# Designing a nanobody against ribosomal protein uL22

The target is the large ribosomal subunit protein uL22 from an unclassified member of the Spirochaetota.

Target sequence: MVARAEAKYVRISGRKVNKYGRAVKHLPYKEAKAALNLVTAHGARTLYKVMQSAVSNLMAKSKNIDEDTIKVDSVRVNEGPTLKRWRPRARGRADRIRKRTCHIEVIVSGEEIKK

Starting nanobody, numbered sequentially along the chain: QVQLVESGGGLVQAGGSLRLSCAVSGRTSGLRFVGWFRQAPGKEREFVAGILPAIDAPYVADSAKGRFTISRDNAKNSVYLQMDSLKPEDTALYYCAAILVKRYVYLKKANDYDYWGQGTQVTVSS

Predicted complex (target, then binder):
Amino acid sequence: MVARAEAKYVRISGRKVNKYGRAVKHLPYKEAKAALNLVTAHGARTLYKVMQSAVSNLMAKSKNIDEDTIKVDSVRVNEGPTLKRWRPRARGRADRIRKRTCHIEVIVSGEEIKK
Amino acid sequence: QVQLVESGGGLVQAGGSLRLSCAVSGRTSGLRFVGWFRQAPGKEREFVAGILPAIDAPYVADSAKGRFTISRDNAKNSVYLQMDSLKPEDTALYYCAAILVKRYVYLKKANDYDYWGQGTQVTVSS
Repeated sequence: MVARAEAKYVRISGRKVNKYGRAVKHLPYKEAKAALNLVTAHGARTLYKVMQSAVSNLMAKSKNIDEDTIKVDSVRVNEGPTLKRWRPRARGRADRIRKRTCHIEVIVSGEEIKK
Repeated sequence: QVQLVESGGGLVQAGGSLRLSCAVSGRTSGLRFVGWFRQAPGKEREFVAGILPAIDAPYVADSAKGRFTISRDNAKNSVYLQMDSLKPEDTALYYCAAILVKRYVYLKKANDYDYWGQGTQVTVSS
């Protein structure tokens, strides 16, 4: 049983999220969840939320998923558009503010409870 | 090839503290996880705590939560296990172990670990 979730136009650099994704890819969901929950960085918290959404989608497909078998199969992070903003400064000057975005996809798998 | 050398074990009274150190040397660029296991006499090795070095994310067993803290010093290539509020039940031989980057591992399973230290003895007296 496989499920996915994604978040688009997340206001964080794809590089920041991707290092967390590589670290938890191919771990059991419970271990990945516990590890990410203790990291306070915005990228880790964002990945945590997308991962939880993927697991919720998996649980919606079958009520008998064994949570202990759930694994993080894929974390894909793509660069999104860079948001460009101007902030007024001293007379006649303005600074450009750049906000990177990314798109995050998580794929999880799990097995149904055997009888 | 990776070498793991534990230190900091010893005898301590109940309620006391110890800090274990694991010095990691050799070709360390491919390490996914550095963890601590312990083995009491007559028991199987059990996972205590560890750290994902790429993101400094700790992972702590339920038996150690609230009492043990894991940390890493990248400059010294060392991983530390701070053990507080020690109990006689914590008496064991403590091993540092490491997992290479590979697919589908369980952080709590000793058989998924690729390198092991020789161990350091922790003895907690009442």

Every structure and every binding outcome here is computed, not measured, so experiments could disagree.

## CDR2 beside K19, R22 and A23

Round 1 makes four swaps, A54->L + A57->V + V101->Y + Y106->H. In CDR2, A54 has no steady target contact and A57 sits against the target's A35. In CDR3, V101 has no steady contact and Y106 rests on the target's P28.

Carrying these four swaps, the binder is predicted to form a stronger interaction with the target than the starting design does. All four carry forward as the new baseline. L54 now reaches the target's K19, R22 and A23, and Y101 covers R22. V57 stays on A35, H106 stays on P28, and the binder's Y59 gains an H-bond to the backbone of E31. The larger side chains at 54 and 101 probably help by filling space that A and V leave open.

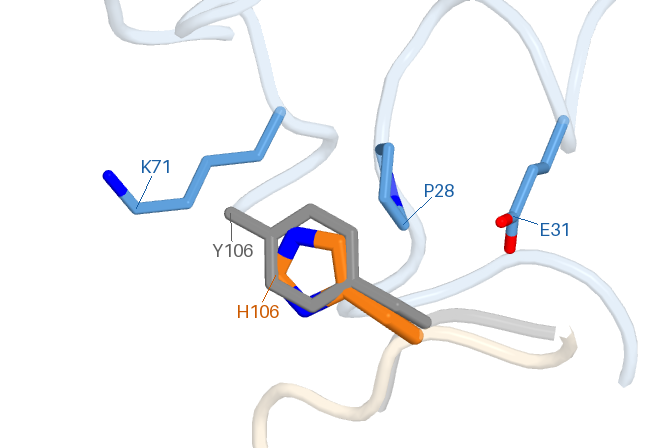
Y106->H, with the old side chain in gray, the new one in orange and the target's P28, E31 and K71 in blue. Each close-up shows one of several predicted models, with close polar atoms joined by dashes; a bond that most other predictions lack is treated as absent in the text.

Round 2 tries L54->S + P58->R + Y101->Q + R103->H. In the baseline, L54 touches K19, R22 and A23, P58 in CDR2 meets L38, Y101 covers R22, and R103 in CDR3 lies against H26.

The variant is computed to be affinity-lowering, and the baseline stays. S54 only grazes K19 and A23, R58 only grazes L38, and Q101 loses its steady contact, while H103 still sits on H26. A likely factor is that S is too small and polar to replace the nonpolar surface of L54.

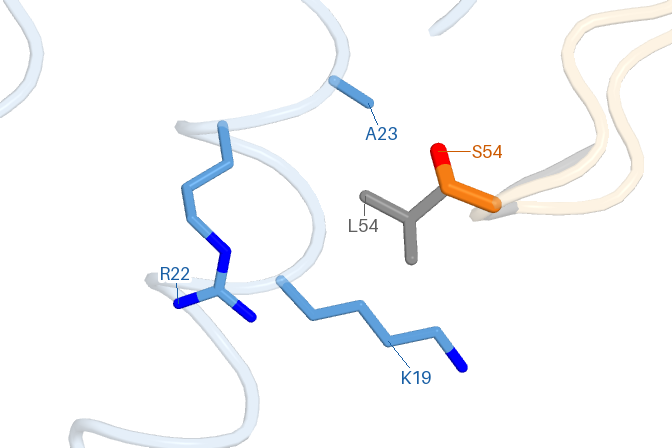
L54->S beside the target's K19, R22 and A23.

## CDR1 and the middle of CDR2

Round 3 combines R32->K + I55->S + Y101->P. R32 in CDR1 H-bonds to the backbone of the target's A23 and K25 and rests on L27. I55 in CDR2 sits among K19, Y20 and A23, and Y101 covers R22.

Together, these swaps within the binding region are predicted to disfavor binding strongly, so the baseline is unchanged. The model doesn't settle on a complex, leaving no new contacts to read. I55->S is a plausible contributor, since it puts a small polar group where a nonpolar one sat.

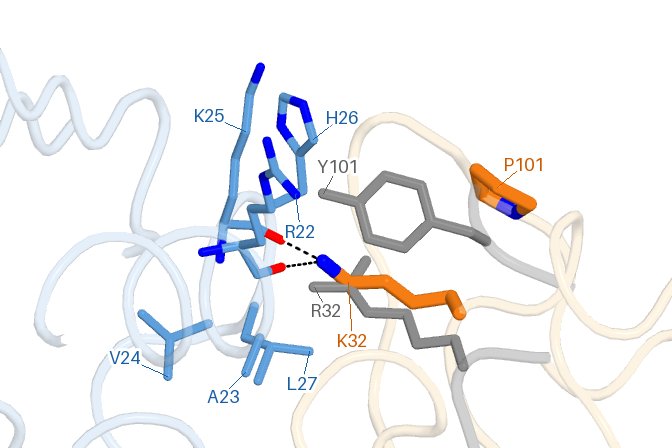
R32->K and Y101->P, with the target's R22, A23, V24, K25, H26 and L27.

Round 4 takes I55->V + V57->F + H106->R. I55 touches K19, Y20 and A23, V57 sits on A35, and H106 rests on P28.

Carrying these swaps, the binder is predicted to interact far more weakly than the baseline, which stays in place. V55 keeps all three of I55's contacts. F57 moves off A35 to meet Y20, L36, V39 and A44, while R106 only brushes P28 and E31. Elsewhere, R32 loses its H-bond to the A23 backbone and Y59 its H-bond to the E31 backbone. The bulk of F57 may be disturbing these neighbors, though H106->R could also contribute.

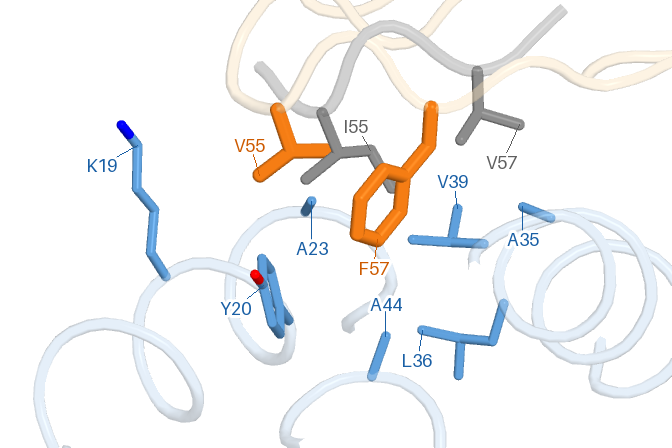
I55->V and V57->F among the target's K19, Y20, A23, A35, L36, V39 and A44.

## Y59 and Y104, at E31 and D73

Round 5 applies L54->P + Y59->F + Y104->F. L54 touches K19, R22 and A23. Y59 in CDR2 H-bonds to the E31 backbone and lies against E31 and A35. Y104 in CDR3 sits on H26 and K71 and H-bonds to D73.

The variant is computed to be strongly affinity-lowering, and the baseline holds. P54 loses R22. F59 keeps E31 and A35, and F104 even adds L27 and P28, but both H-bonds are gone. F has the ring of Y without its hydroxyl, so the lost polar contacts probably matter more than the added nonpolar ones.

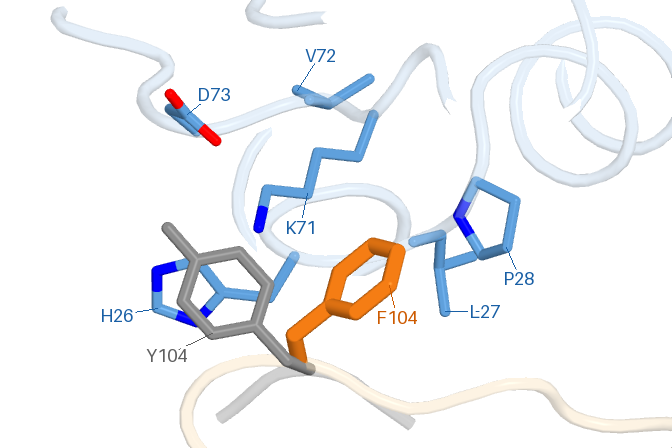
Y104->F near the target's H26, L27, P28, K71, V72 and D73.

Round 6 brings L54->F + V57->S + R103->S. L54 touches K19, R22 and A23, V57 sits on A35, and R103 lies on H26.

In the binding region, this set is predicted to disfavor binding by a large margin, and the baseline remains. F54 keeps only K19. S57 H-bonds to the A35 backbone, and S103 both H-bonds to and rests on H26, yet Y59 loses its H-bond to the E31 backbone. The two new H-bonds apparently don't repay the nonpolar contact lost around position 54.

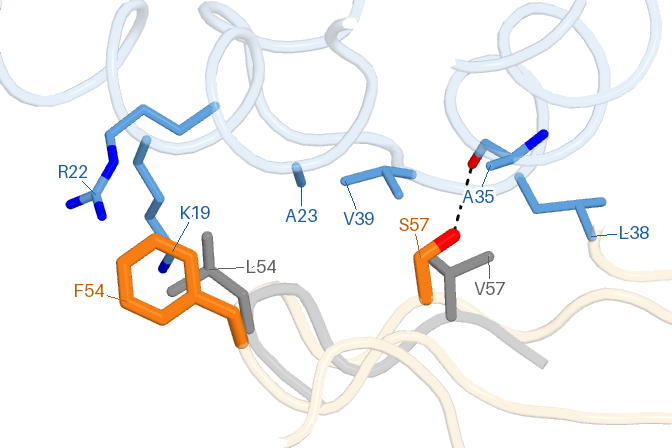
L54->F and V57->S with the target's K19, R22, A23, A35, L38 and V39.

Round 7 pairs V57->S with two larger changes, giving V57->S + Y59->G + Y104->L. V57 sits on A35, Y59 holds E31 and A35, and Y104 spans H26, K71 and D73.

Carrying all three, the binder is predicted to form a much weaker interaction than the baseline, which is kept. The modelled complex is too uncertain to yield contacts. G59 has no side chain to offer E31, and L104 can't H-bond to D73, so losing both anchors is a reasonable suspicion.

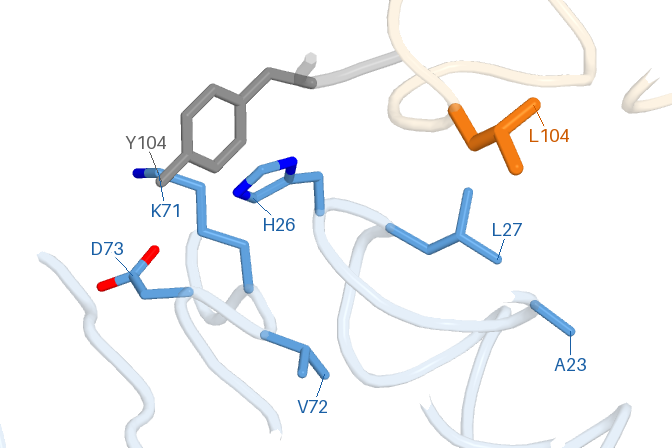
Y104->L laid onto the earlier design's pose, near the target's A23, H26, L27, K71, V72 and D73.

Round 8 makes four swaps, L54->F + I55->G + Y59->W + Y104->K. L54 and I55 share K19 and A23, with L54 also on R22 and I55 on Y20. Y59 holds E31 and A35, and Y104 meets H26, K71 and D73.

This variant is computed to be strongly affinity-lowering, so nothing carries forward. Again no dependable complex emerges. One likely problem is charge, because K104 would sit beside the target's own K71.

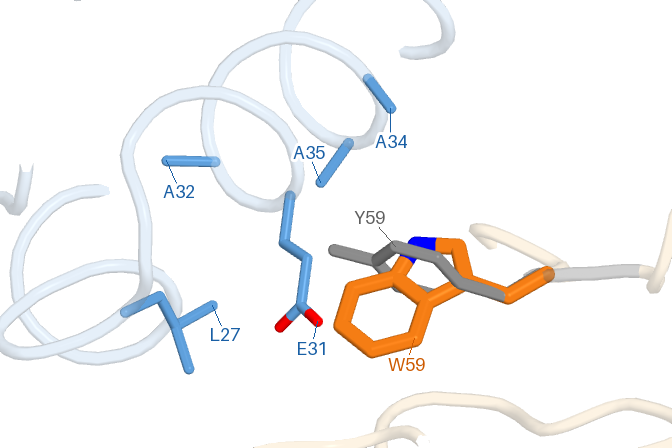
Y59->W laid onto the earlier design's pose, facing the target's L27, E31, A32, A34 and A35.

## CDR3 around H26, K71 and D73

Round 9 stays within CDR3, with K102->G + Y104->H + K108->Y. K102 has no steady contact, Y104 touches H26 and K71 and H-bonds to D73, and K108 just reaches E31.

Together, these swaps are predicted to favor binding to the target, and all three join the baseline. H104 H-bonds to the H26 backbone and lies against H26, K71 and D73. Y108 now rests on E31 and G102 skims H26, while R103 no longer sits on H26. Removing two lysines may ease repulsion from a target surface rich in K and R, but the round can't separate the three swaps.

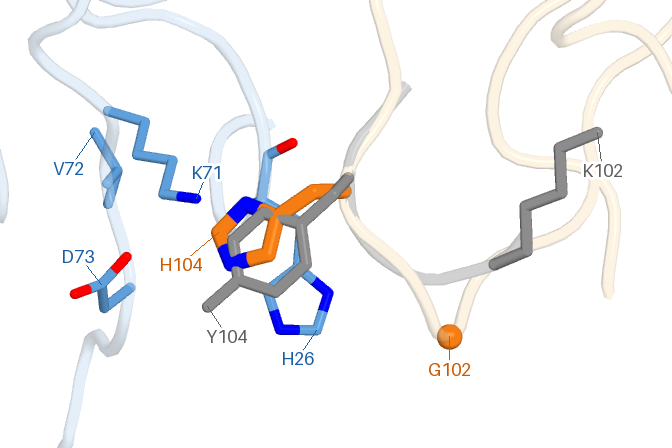
K102->G and Y104->H beside the target's H26, K71, V72 and D73.

Round 10 tests R32->K + H104->Y + Y108->L. R32 H-bonds to the backbone of A23 and K25 and covers L27, H104 holds H26, K71 and D73, and Y108 rests on E31.

Carrying these swaps, the binder is predicted to match the baseline, which therefore stays as it is. K32 reproduces every contact of R32. Y104 regains its H-bond to D73 in exchange for the one to the H26 backbone, and L108 only skims E31. K and R share a positive charge, which probably explains the easy exchange at 32.

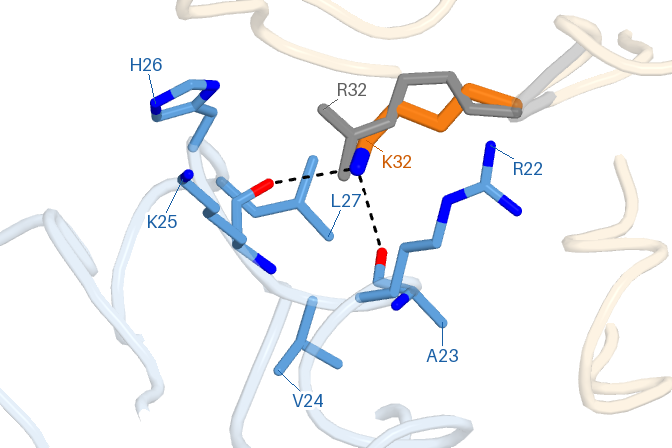
R32->K with the target's R22, A23, V24, K25, H26 and L27.

Round 11 returns to three familiar positions with R32->N + Y59->W + H104->K. R32 holds A23, K25 and L27, Y59 H-bonds to the E31 backbone and lies on E31, and H104 meets H26, K71 and D73.

The variant is computed to be strongly affinity-lowering, and the baseline stands. The predicted complex is not firm enough to assign contacts. N32 is shorter and uncharged, so it may not hold the backbone as R or K can.

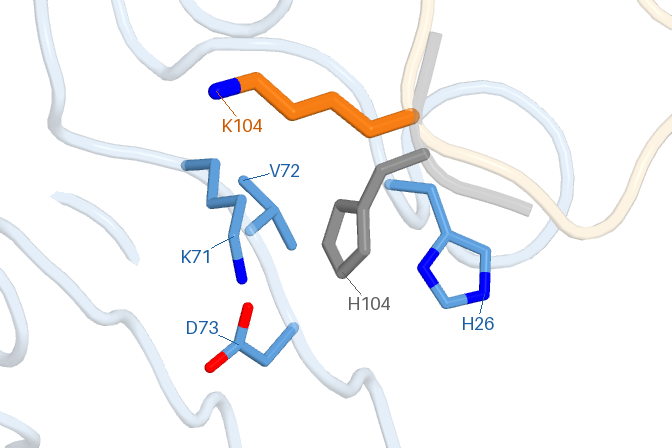
H104->K near the target's H26, K71, V72 and D73.

## Y59 at E31, with CDR3 at R22 and H26

Round 12 combines Y59->W + Y101->A + G102->Q. Y59 H-bonds to the E31 backbone and rests on E31, Y101 covers R22, and G102 skims H26.

These swaps are predicted to disfavor binding strongly, leaving the baseline unchanged. W59 spreads over E31, A34 and A35 but loses the H-bond. A101 has no steady contact, Q102 still only skims H26, and R32 loses both the A23 backbone and L27. A is too small to replace Y101's cover over R22, which may be part of the cost.

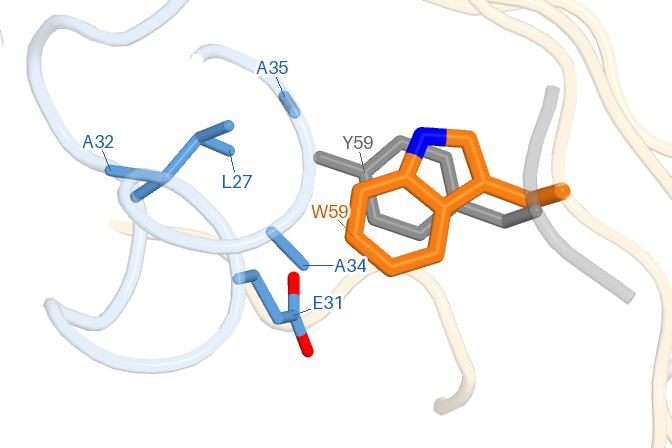
Y59->W over the target's L27, E31, A32, A34 and A35.

## The length of CDR3

Round 13 takes P58->V + H104->N + V105->I + Y108->L. P58 grazes L38, H104 holds H26, K71 and D73, V105 forms a backbone-to-backbone H-bond with H26, and Y108 rests on E31.

Carrying these four, the binder is predicted to interact far more weakly than the baseline, which is retained. V58 still grazes L38, and I105 keeps its H-bond and adds L27. N104 keeps only K71, and L108 only skims E31. N is smaller than H and has no aromatic ring, a likely reason for the contacts lost at 104.

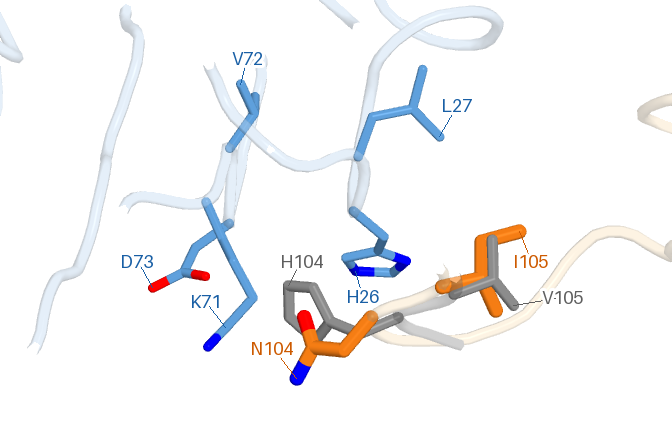
H104->N and V105->I with the target's H26, L27, K71, V72 and D73.

Round 14 tries Y101->Q + G102->T + H104->Q. Y101 covers R22, G102 skims H26, and H104 spans H26, K71 and D73.

The variant is computed to be strongly affinity-lowering, and the baseline remains. Q101 loses its steady contact. T102 gains a backbone H-bond to H26, and Q104 touches H26 and K71 and H-bonds to D73. R32, however, loses the A23 backbone and L27. Q104 keeps polar contact without an aromatic ring, which may not be enough here.

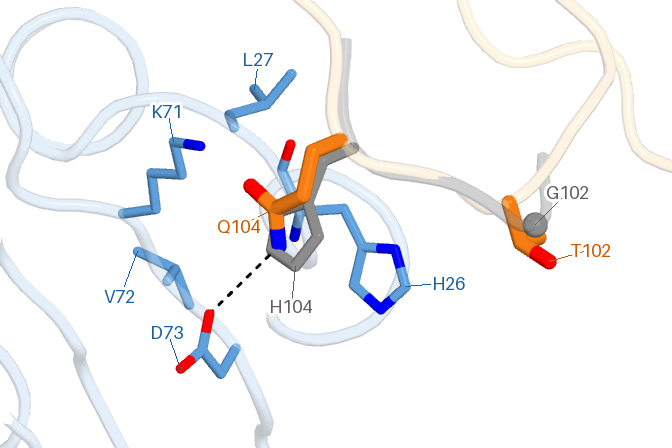
G102->T and H104->Q near the target's H26, L27, K71, V72 and D73.

Round 15 makes Y59->E + Y101->R + G102->R + Y108->L. Y59 and Y108 both rest on E31, Y101 covers R22, and G102 skims H26.

Within the binding region, this set is predicted to disfavor binding strongly, so the baseline is kept. No reliable complex is modelled. Like charges are the probable trouble, with E59 placed near E31 and R101 near R22.

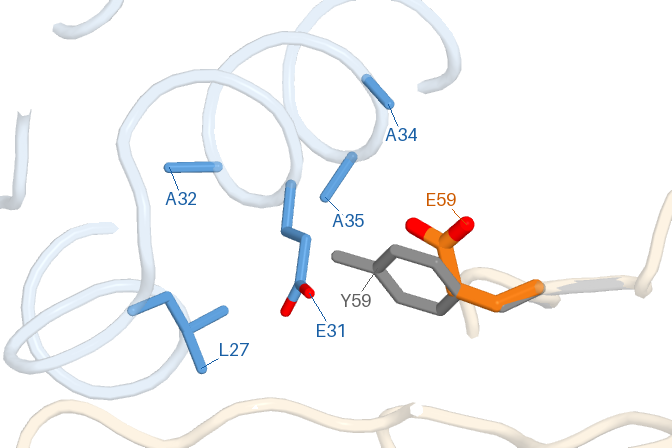
Y59->E laid onto the earlier design's pose, facing the target's L27, E31, A32, A34 and A35.

Round 16 applies L52->D + H104->Q + L107->K + Y108->K. L52 in CDR2 grazes A23 and A35. H104 holds H26, K71 and D73, L107 covers L27 and E31 with a backbone H-bond to E31, and Y108 rests on E31.

Carrying these swaps, the binder is predicted to form a far weaker interaction than the baseline, which stands. The model again offers no trustworthy contacts. D52 and K107 would put charge where nonpolar side chains met A23, A35 and L27, a likely penalty.

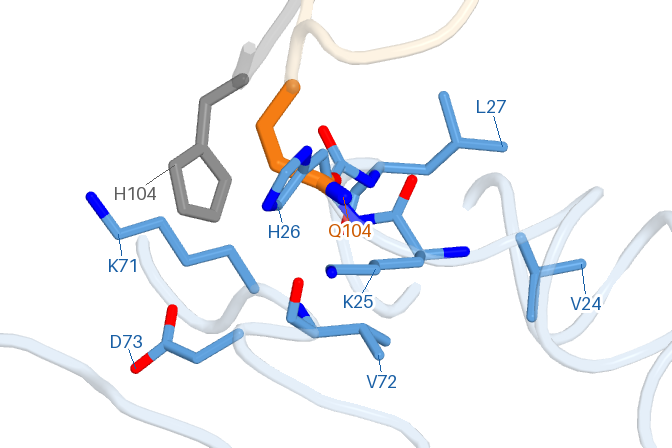
H104->Q laid onto the earlier design's pose, with the target's V24, K25, H26, L27, K71, V72 and D73.

## What this target wants from a binder

The best design overall is the baseline set in round 9, predicted to bind far more strongly than the starting nanobody.

Final sequence: QVQLVESGGGLVQAGGSLRLSCAVSGRTSGLRFVGWFRQAPGKEREFVAGILPLIDVPYVADSAKGRFTISRDNAKNSVYLQMDSLKPEDTALYYCAAILYGRHVHLYKANDYDYWGQGTQVTVSS

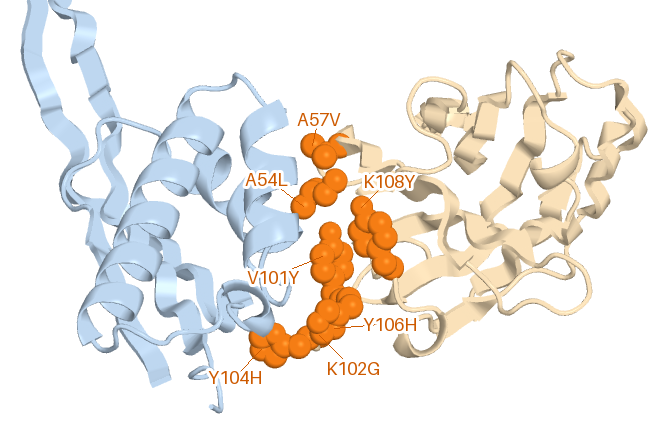
The whole final complex, with the target in pale blue, the binder in pale orange and the side chains that differ from the start as orange spheres.

Every round mixes several swaps, so these lessons are what the predictions favor, not proof for any single residue.

In CDR2, they favor nonpolar side chains of moderate size: L at 54 over K19, R22 and A23, I at 55, and V at 57 against A35. S, P and F at 54, and S and F at 57, appear only in rounds that lose ground. So does V at 55, although it keeps I55's contacts. Y59 looks like an anchor at E31: F, W, G and E all appear in rounds that fall far behind.

At 32, keep a positive charge: K matches R's contacts in a round that holds level, while N appears in one that falls far behind. At 104, the predictions favor an aromatic ring that can also H-bond, either H or Y, to work with H26, K71 and D73. F, L, K, N and Q all sit in much weaker rounds.

Elsewhere in CDR3, keep Y at 101 over R22, G at 102, H at 106 on P28 and L at 107 over L27 and E31. Position 108 looks more forgiving, since L replaces Y in the level round.

Above all, avoid added positive charge near R22 and K71, negative charge near E31, and charged side chains against the nonpolar patch at A23, L27 and A35.